# Mutating a nanobody against a LytTR family regulator

The target is a LytTR family transcriptional regulator from Chitinophagaceae, possibly a single domain of it.

Target sequence: MMTTLMNEKDTKKRTRILVKKGVEYILLKLEDVVFFYTEEKLVFAIDKMKQKYVVDKNLSMLEAGLDNTVFFRANRKYIVNINFVKGYKPYQKVKLIVDMTLPDLNHSIIVSQETAPYFRKWIAEM

Starting nanobody, numbered sequentially along the chain: QVQLVESGGGLVQAGGSLRLSCAASGSIFSVRNHGWYRQAPGKQRELVAAIVRFGSTVYADSVKGRFTLSRDNAKNTVYLQMNSLKPEDTAVYYCNVGGNPGYWGQGTQVTVSS

In silico complex, binder last:
Amino acid sequence: MMTTLMNEKDTKKRTRILVKKGVEYILLKLEDVVFFYTEEKLVFAIDKMKQKYVVDKNLSMLEAGLDNTVFFRANRKYIVNINFVKGYKPYQKVKLIVDMTLPDLNHSIIVSQETAPYFRKWIAEM
Amino acid sequence: QVQLVESGGGLVQAGGSLRLSCAASGSIFSVRNHGWYRQAPGKQRELVAAIVRFGSTVYADSVKGRFTLSRDNAKNTVYLQMNSLKPEDTAVYYCNVGGNPGYWGQGTQVTVSS
């Protein structure tokens, strides 16, 4: 008996997410999202052009539905896209700080001691 | 290389309860996203509940307060307790690990009669 991917009728992968910028609703390609983050009880997406969008889902809901081989919940504030991660380095001995491929994002993405081994495994399995 | 074994579905009258279980095996790394989706005839698959990183549990609005997801980490098994079932809960319920596309169970039918 084959326990495989999703039911055939719903096997199509979601590749876009509905976001809001000002009054506009935009279907943003997930591959273009650098990270999602939360600030002041709102959730935002930052795209590869550094544009900021509002997302009408909390980070846990996003995490549940996203492809976890591409998107990793780094901490309570950030979900990062592997395709925009340059690397990582030690931070305060036991934590990690994530280096992003895009310059001047002005976001510090810290991975806790508890989460660090999962982050390393996630990176290594790419 | 994750294998999922689902059980617990069936036929129940409205207002009744069912408990689904999903045991995960294979190359289990500490994937924190483990939960349930459902698909009713003619509808798209929808998230029902999932346990994600940091121990948070996410529920669809339509099941909040009626369904409870729990996990036994020693057995790599999640349980979905479904109470106060309604005919609109009728669907094939699929276990999921790793989000979408992720890994999926074969599905178990839940039928709630009036």

All structures and outcomes here are computed predictions, and none is a laboratory measurement.

## Round 1: V52→T

The binder's V52, in CDR2, packs against the target's S60, E63 and A64. Can threonine, of similar shape, stand in?

The variant ranks far lower, with no reliable pose. Trading a methyl for a hydroxyl probably costs nonpolar contact beside the target's A64.

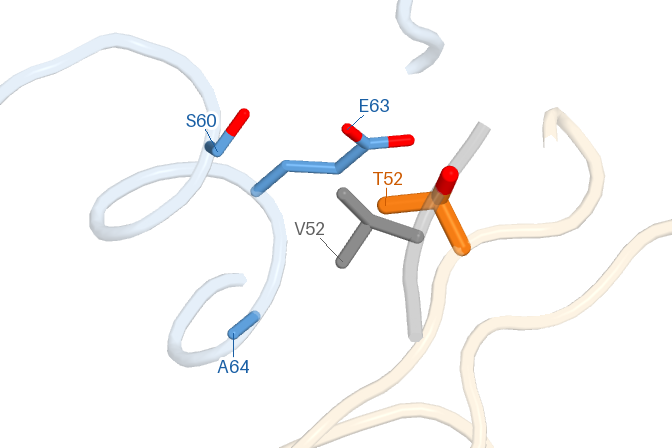
V52→T near the target's S60, E63 and A64, with the old side chain gray, the new one orange and target residues blue. The close-ups each come from a single predicted structure, whose polar contacts are dashed; some don't hold up in repeat predictions, and the text doesn't count them.

## Round 2: F29→R, S30→R, F54→L

In CDR1, F29 touches the target's K121 and S30 its Y118, while F54 in CDR2 lies against its R73, N75 and R76. What do two arginines and a leucine do here?

The modelled interaction gets much weaker, and no convincing pose emerges. Repulsion from the target's K121 or the loss of aromatic rings could be responsible.

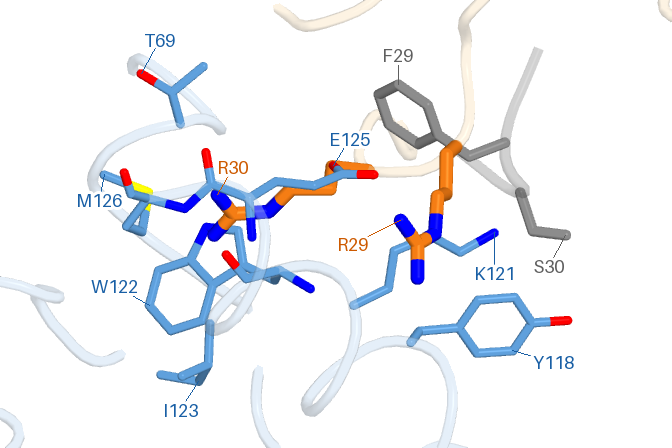
F29→R and S30→R laid onto the parent's pose, near target Y118, K121, W122 and E125.

## Round 3: V52→T, P101→G

V52 meets the target's S60, E63 and A64, and P101 in CDR3 rests on its D67. How does threonine fare alongside a more flexible CDR3?

This pair ranks far lower and has no dependable pose. V52→T did the same alone, so the glycine's effect is unknown.

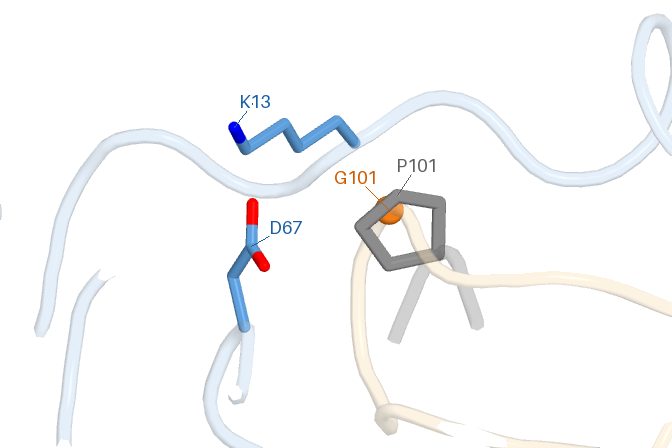
P101→G near target K13 and D67.

## Round 4: S30→F, R53→F

S30 touches the target's Y118. R53 packs against the target's F72 and R73, and its backbone hydrogen-bonds to E63. What happens with phenylalanine at both positions?

The design ranks far higher and becomes the parent sequence. F53 keeps the backbone bond and packs on the target's R73, N75 and T115, while F30 finds no steady partner. Removing a positive charge beside the target's R73 may help, though neither mutation is tested alone.

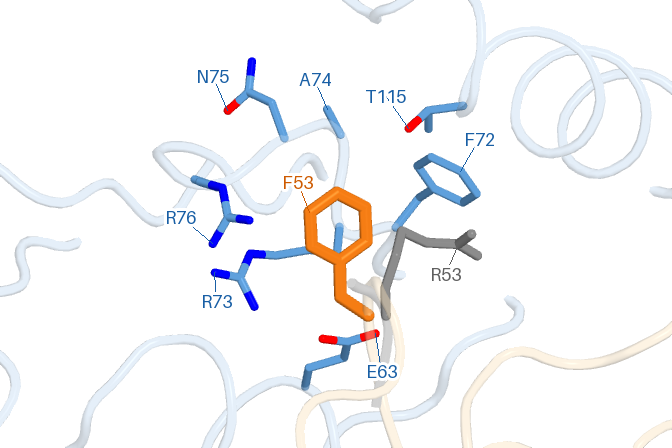
R53→F among target E63, F72, R73, N75 and T115.

## Round 5: H34→Q, F54→T

H34 in CDR1 has no steady target contact, and F54 leans on the target's R76. What follows from glutamine and threonine?

The modelled interaction gets weaker. Neither new residue holds a target contact. Losing a ring against arginine is a plausible cause, although H34→Q may contribute.

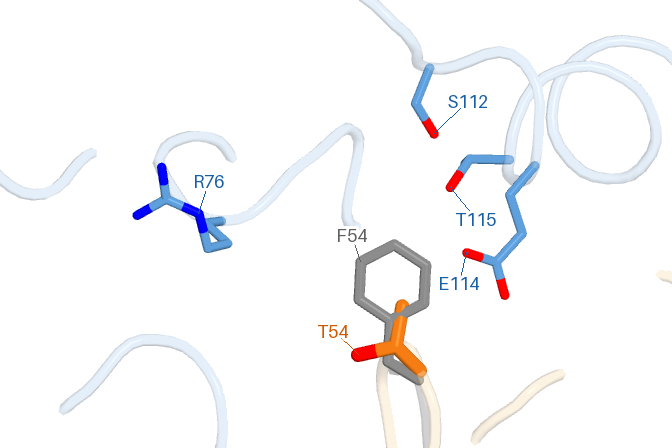
F54→T near target R76, E114 and T115.

## Round 6: F30→R

F30 has no consistent partner on the target. Does its identity matter?

Arginine ranks lower. It finds no partner either, while the binder's V52 loses the target's S60 and its L47 gains M61. These contacts do not clearly explain the drop.

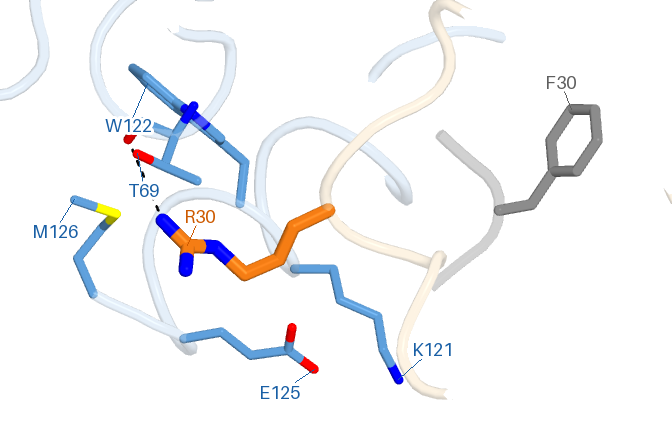
F30→R near target K121, W122 and E125, with the old binder laid onto the new pose.

## Round 7: F29→I, F53→H

F29 touches the target's K121. F53 packs on the target's R73, N75 and T115, with its backbone bonded to E63. How do isoleucine and histidine compare?

The ranking is about level, and the parent sequence stays. In a shifted pose, I29 reaches the target's K121, W122 and E125, while H53 keeps the backbone bond, hydrogen-bonds to T115 and packs on Y118. The new contacts seem to balance those lost.

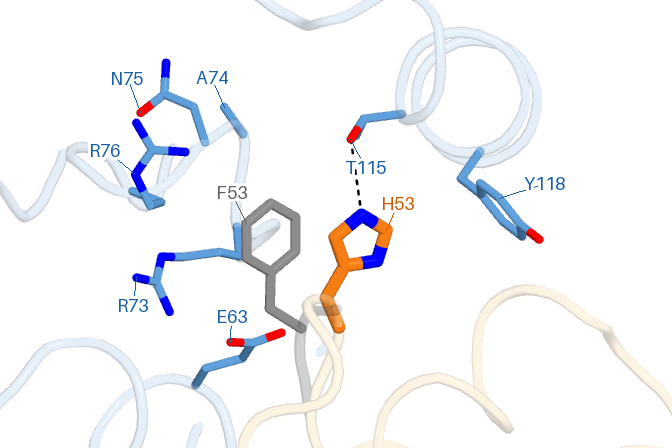
F53→H among target E63, R73, N75, T115 and Y118.

## Round 8: G98→M

G98 in CDR3 shares a backbone hydrogen bond with the target's N68. What does adding a long side chain do?

The modelled interaction gets much weaker. M98 keeps the bond and packs on the target's N68 and T69, but the binder's V52 loses S60 and its F53 loses R73. The added bulk may unsettle CDR2's fit in this parent.

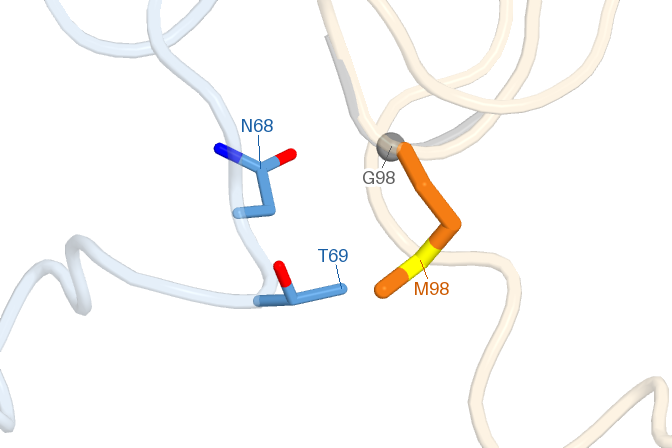
G98→M beside target N68 and T69.

## Round 9: S56→D, G98→M, N100→Y

S56 in CDR2 grazes the target's S60. In CDR3, G98 and N100 make backbone hydrogen bonds to the target's N68 and D67, respectively. How do the three mutations fare together?

The combination ranks higher, and all three pass into the parent sequence. D56 hydrogen-bonds to the target's S60 and forms a salt bridge with R76. Y100 packs on the target's D10 and R14, with backbone bonds to G65, L66 and D67, while M98 again touches N68 and T69. Since methionine alone hurt, the gain probably depends on D56, Y100 or both.

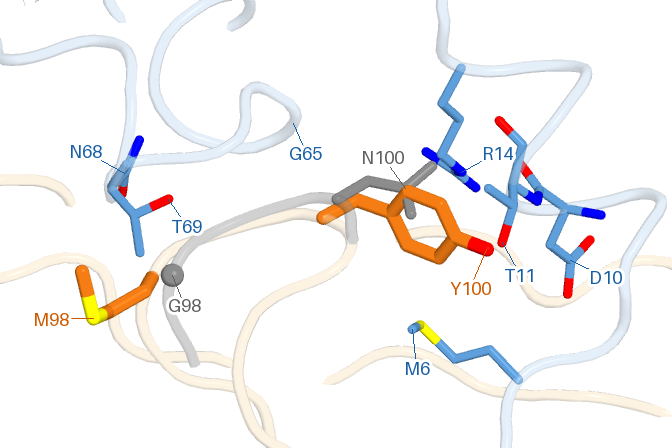
N100→Y and G98→M near target D10, R14, G65, N68 and T69.

## Round 10: S27→I

S27 in CDR1 only brushes the target's E125. Is a branched, nonpolar side chain an improvement?

It ranks far lower. I27 makes no steady contact, and the pose shifts: the binder's F29 and R32 lose the target's Y118, and F29 also loses K121. Isoleucine may rearrange the loop, with new contacts elsewhere failing to compensate.

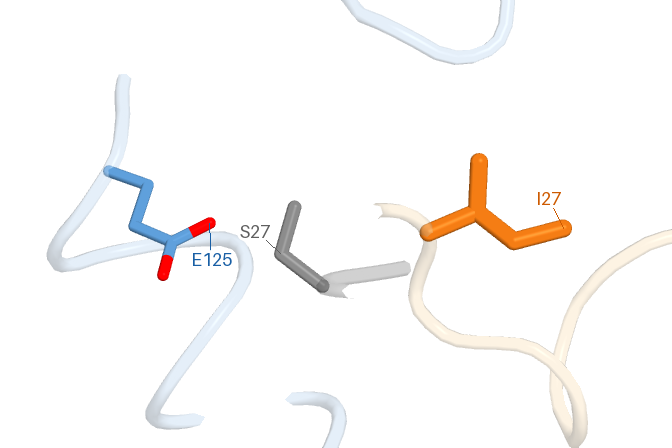
S27→I near target E125.

## Round 11: N33→S

N33 in CDR1 hydrogen-bonds to the target's N68 and to the backbone of its E63 and A64. Can serine do that job?

The modelled interaction gets much weaker, leaving no trustworthy pose. Serine is probably too short to bridge the partners that asparagine's amide reaches.

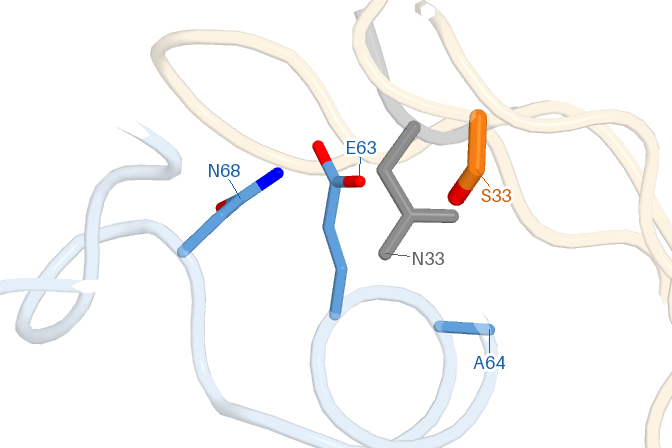
N33→S near target E63, A64 and N68.

## Round 12: F30→I

In the current parent sequence, F30 packs on the target's K121, E125 and M126. Is another hydrophobic residue equivalent?

Isoleucine ranks lower. The pose shifts, I30 touches the target's Y118 instead, and the binder's N33 trades its bonds to the target backbone for one to the E63 side chain. A broad ring may suit this helical surface better.

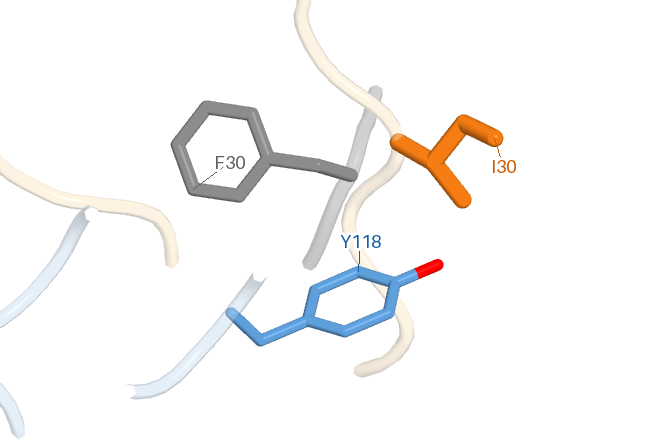
F30→I near target Y118, with the old binder laid onto the new pose.

## Round 13: A50→M

A50 in CDR2 makes only faint contact with the target's A64. What does a longer side chain bring?

The variant ranks far lower. M50 does pack on the target's A64, but the pose moves and the binder's N33 loses its bonds to the target backbone. There is probably too little room for methionine.

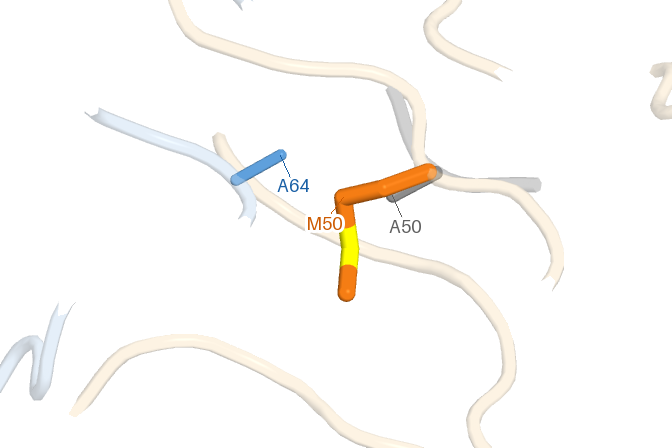
A50→M beside target A64.

## Round 14: V52→T, M98→G

V52 packs on the target's S60, E63 and A64, and M98 on its N68 and T69. What happens with threonine and a return to glycine?

The modelled interaction gets weaker. T52 loses the target's A64, echoing the suspected problem in round 1, and G98 keeps a hydrogen bond to N68 but no packing. The two effects cannot be separated.

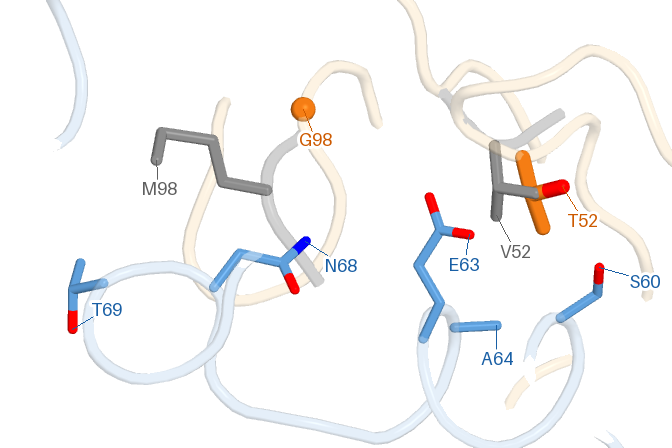
V52→T and M98→G near target S60, E63, A64, N68 and T69.

## Round 15: F53→Y, Y103→P

F53 now packs on the target's F72, T115 and Y118, while Y103 in CDR3 has no steady target contact. How are a hydroxyl and a proline received?

The pair ranks far lower. Y53 hydrogen-bonds to the target's T115, P103 has no steady partner, and the binder's D56 loses its salt bridge. H53 made the same contacts as Y53 without a net penalty, so tyrosine's size or a proline-distorted CDR3 may be the cause.

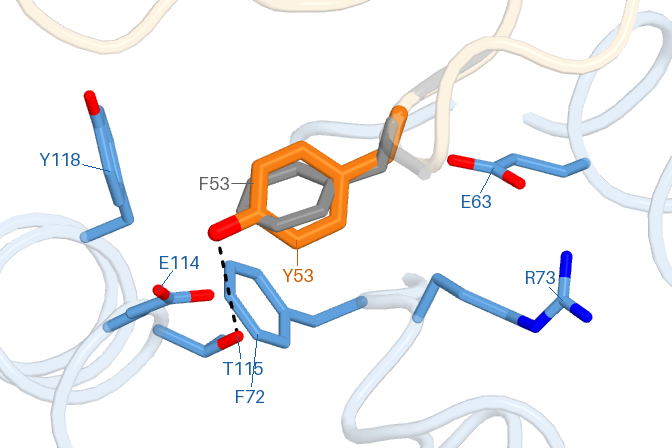
F53→Y among target E63, F72, T115 and Y118.

## Round 16: G99→P

G99 in CDR3 lightly touches the target's A64, L66 and N68. What does a rigid residue do here?

Proline ranks higher and joins the parent sequence. P99 packs on the target's F72, and its backbone hydrogen-bonds to N68. As the pose shifts, the binder's R32 gains a salt bridge to the target's E114, while its F29 loses Y118 and K121. Proline may hold the loop in a favorable shape while adding nonpolar contact.

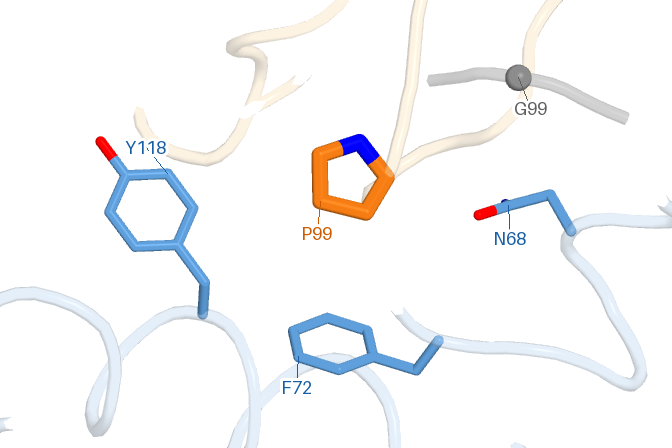
G99→P near target N68, F72 and Y118, with the old binder laid onto the new pose.

## Round 17: V52→F, F53→V, F54→L

V52 meets the target's S60, E63 and A64, F53 its T115 and Y118, and F54 its R73, N75 and R76. Can CDR2 redistribute its hydrophobic bulk?

The modelled interaction gets much weaker, and no pose is reliable. Crowding at 52 or the missing rings at 53 and 54 could each explain it.

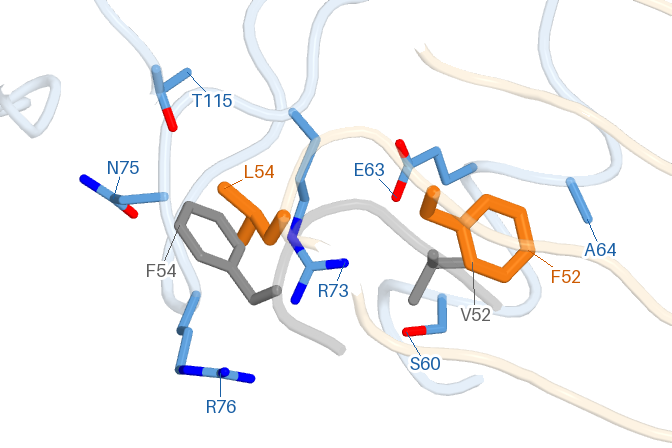
V52→F and F54→L near target S60, E63, A64, R73, N75 and R76.

## What this target wants

The best design comes from round 16 and carries S30→F, R53→F, S56→D, G98→M, G99→P and N100→Y. It ranks far higher than the start, with a confidently predicted interface.

Final sequence: QVQLVESGGGLVQAGGSLRLSCAASGSIFFVRNHGWYRQAPGKQRELVAAIVFFGDTVYADSVKGRFTLSRDNAKNTVYLQMNSLKPEDTAVYYCNVMPYPGYWGQGTQVTVSS

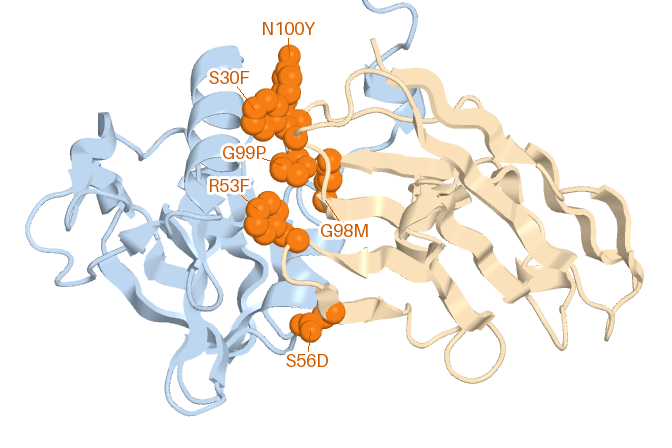
The final complex, with the target pale blue, the binder pale orange and side chains that differ from the start as orange spheres.

Against the target's helix spanning S60 to A64, the predictions favor a close fit: a small residue at binder position 50, valine at 52, asparagine at 33 to hydrogen-bond to E63, and aspartate at 56 to hydrogen-bond to S60.

On the neighboring surface they favor aromatic rings. The binder's F30 covers the target's P117, Y118 and K121, F53 meets T115 and Y118, and F54 lies against R73, N75 and R76. The binder's R32 adds a salt bridge to the target's E114.

In CDR3 they favor proline at 99 against the target's F72, alongside M98 on N68 and Y100, now on K121 and E125. The support for M98, D56 and Y100 is only as a group.

The predictions disfavor threonine at binder position 52, serine at 33, arginine or isoleucine at 30, isoleucine at 27 and methionine at 50. An extra contact appears to be a poor bargain when it displaces those already in place.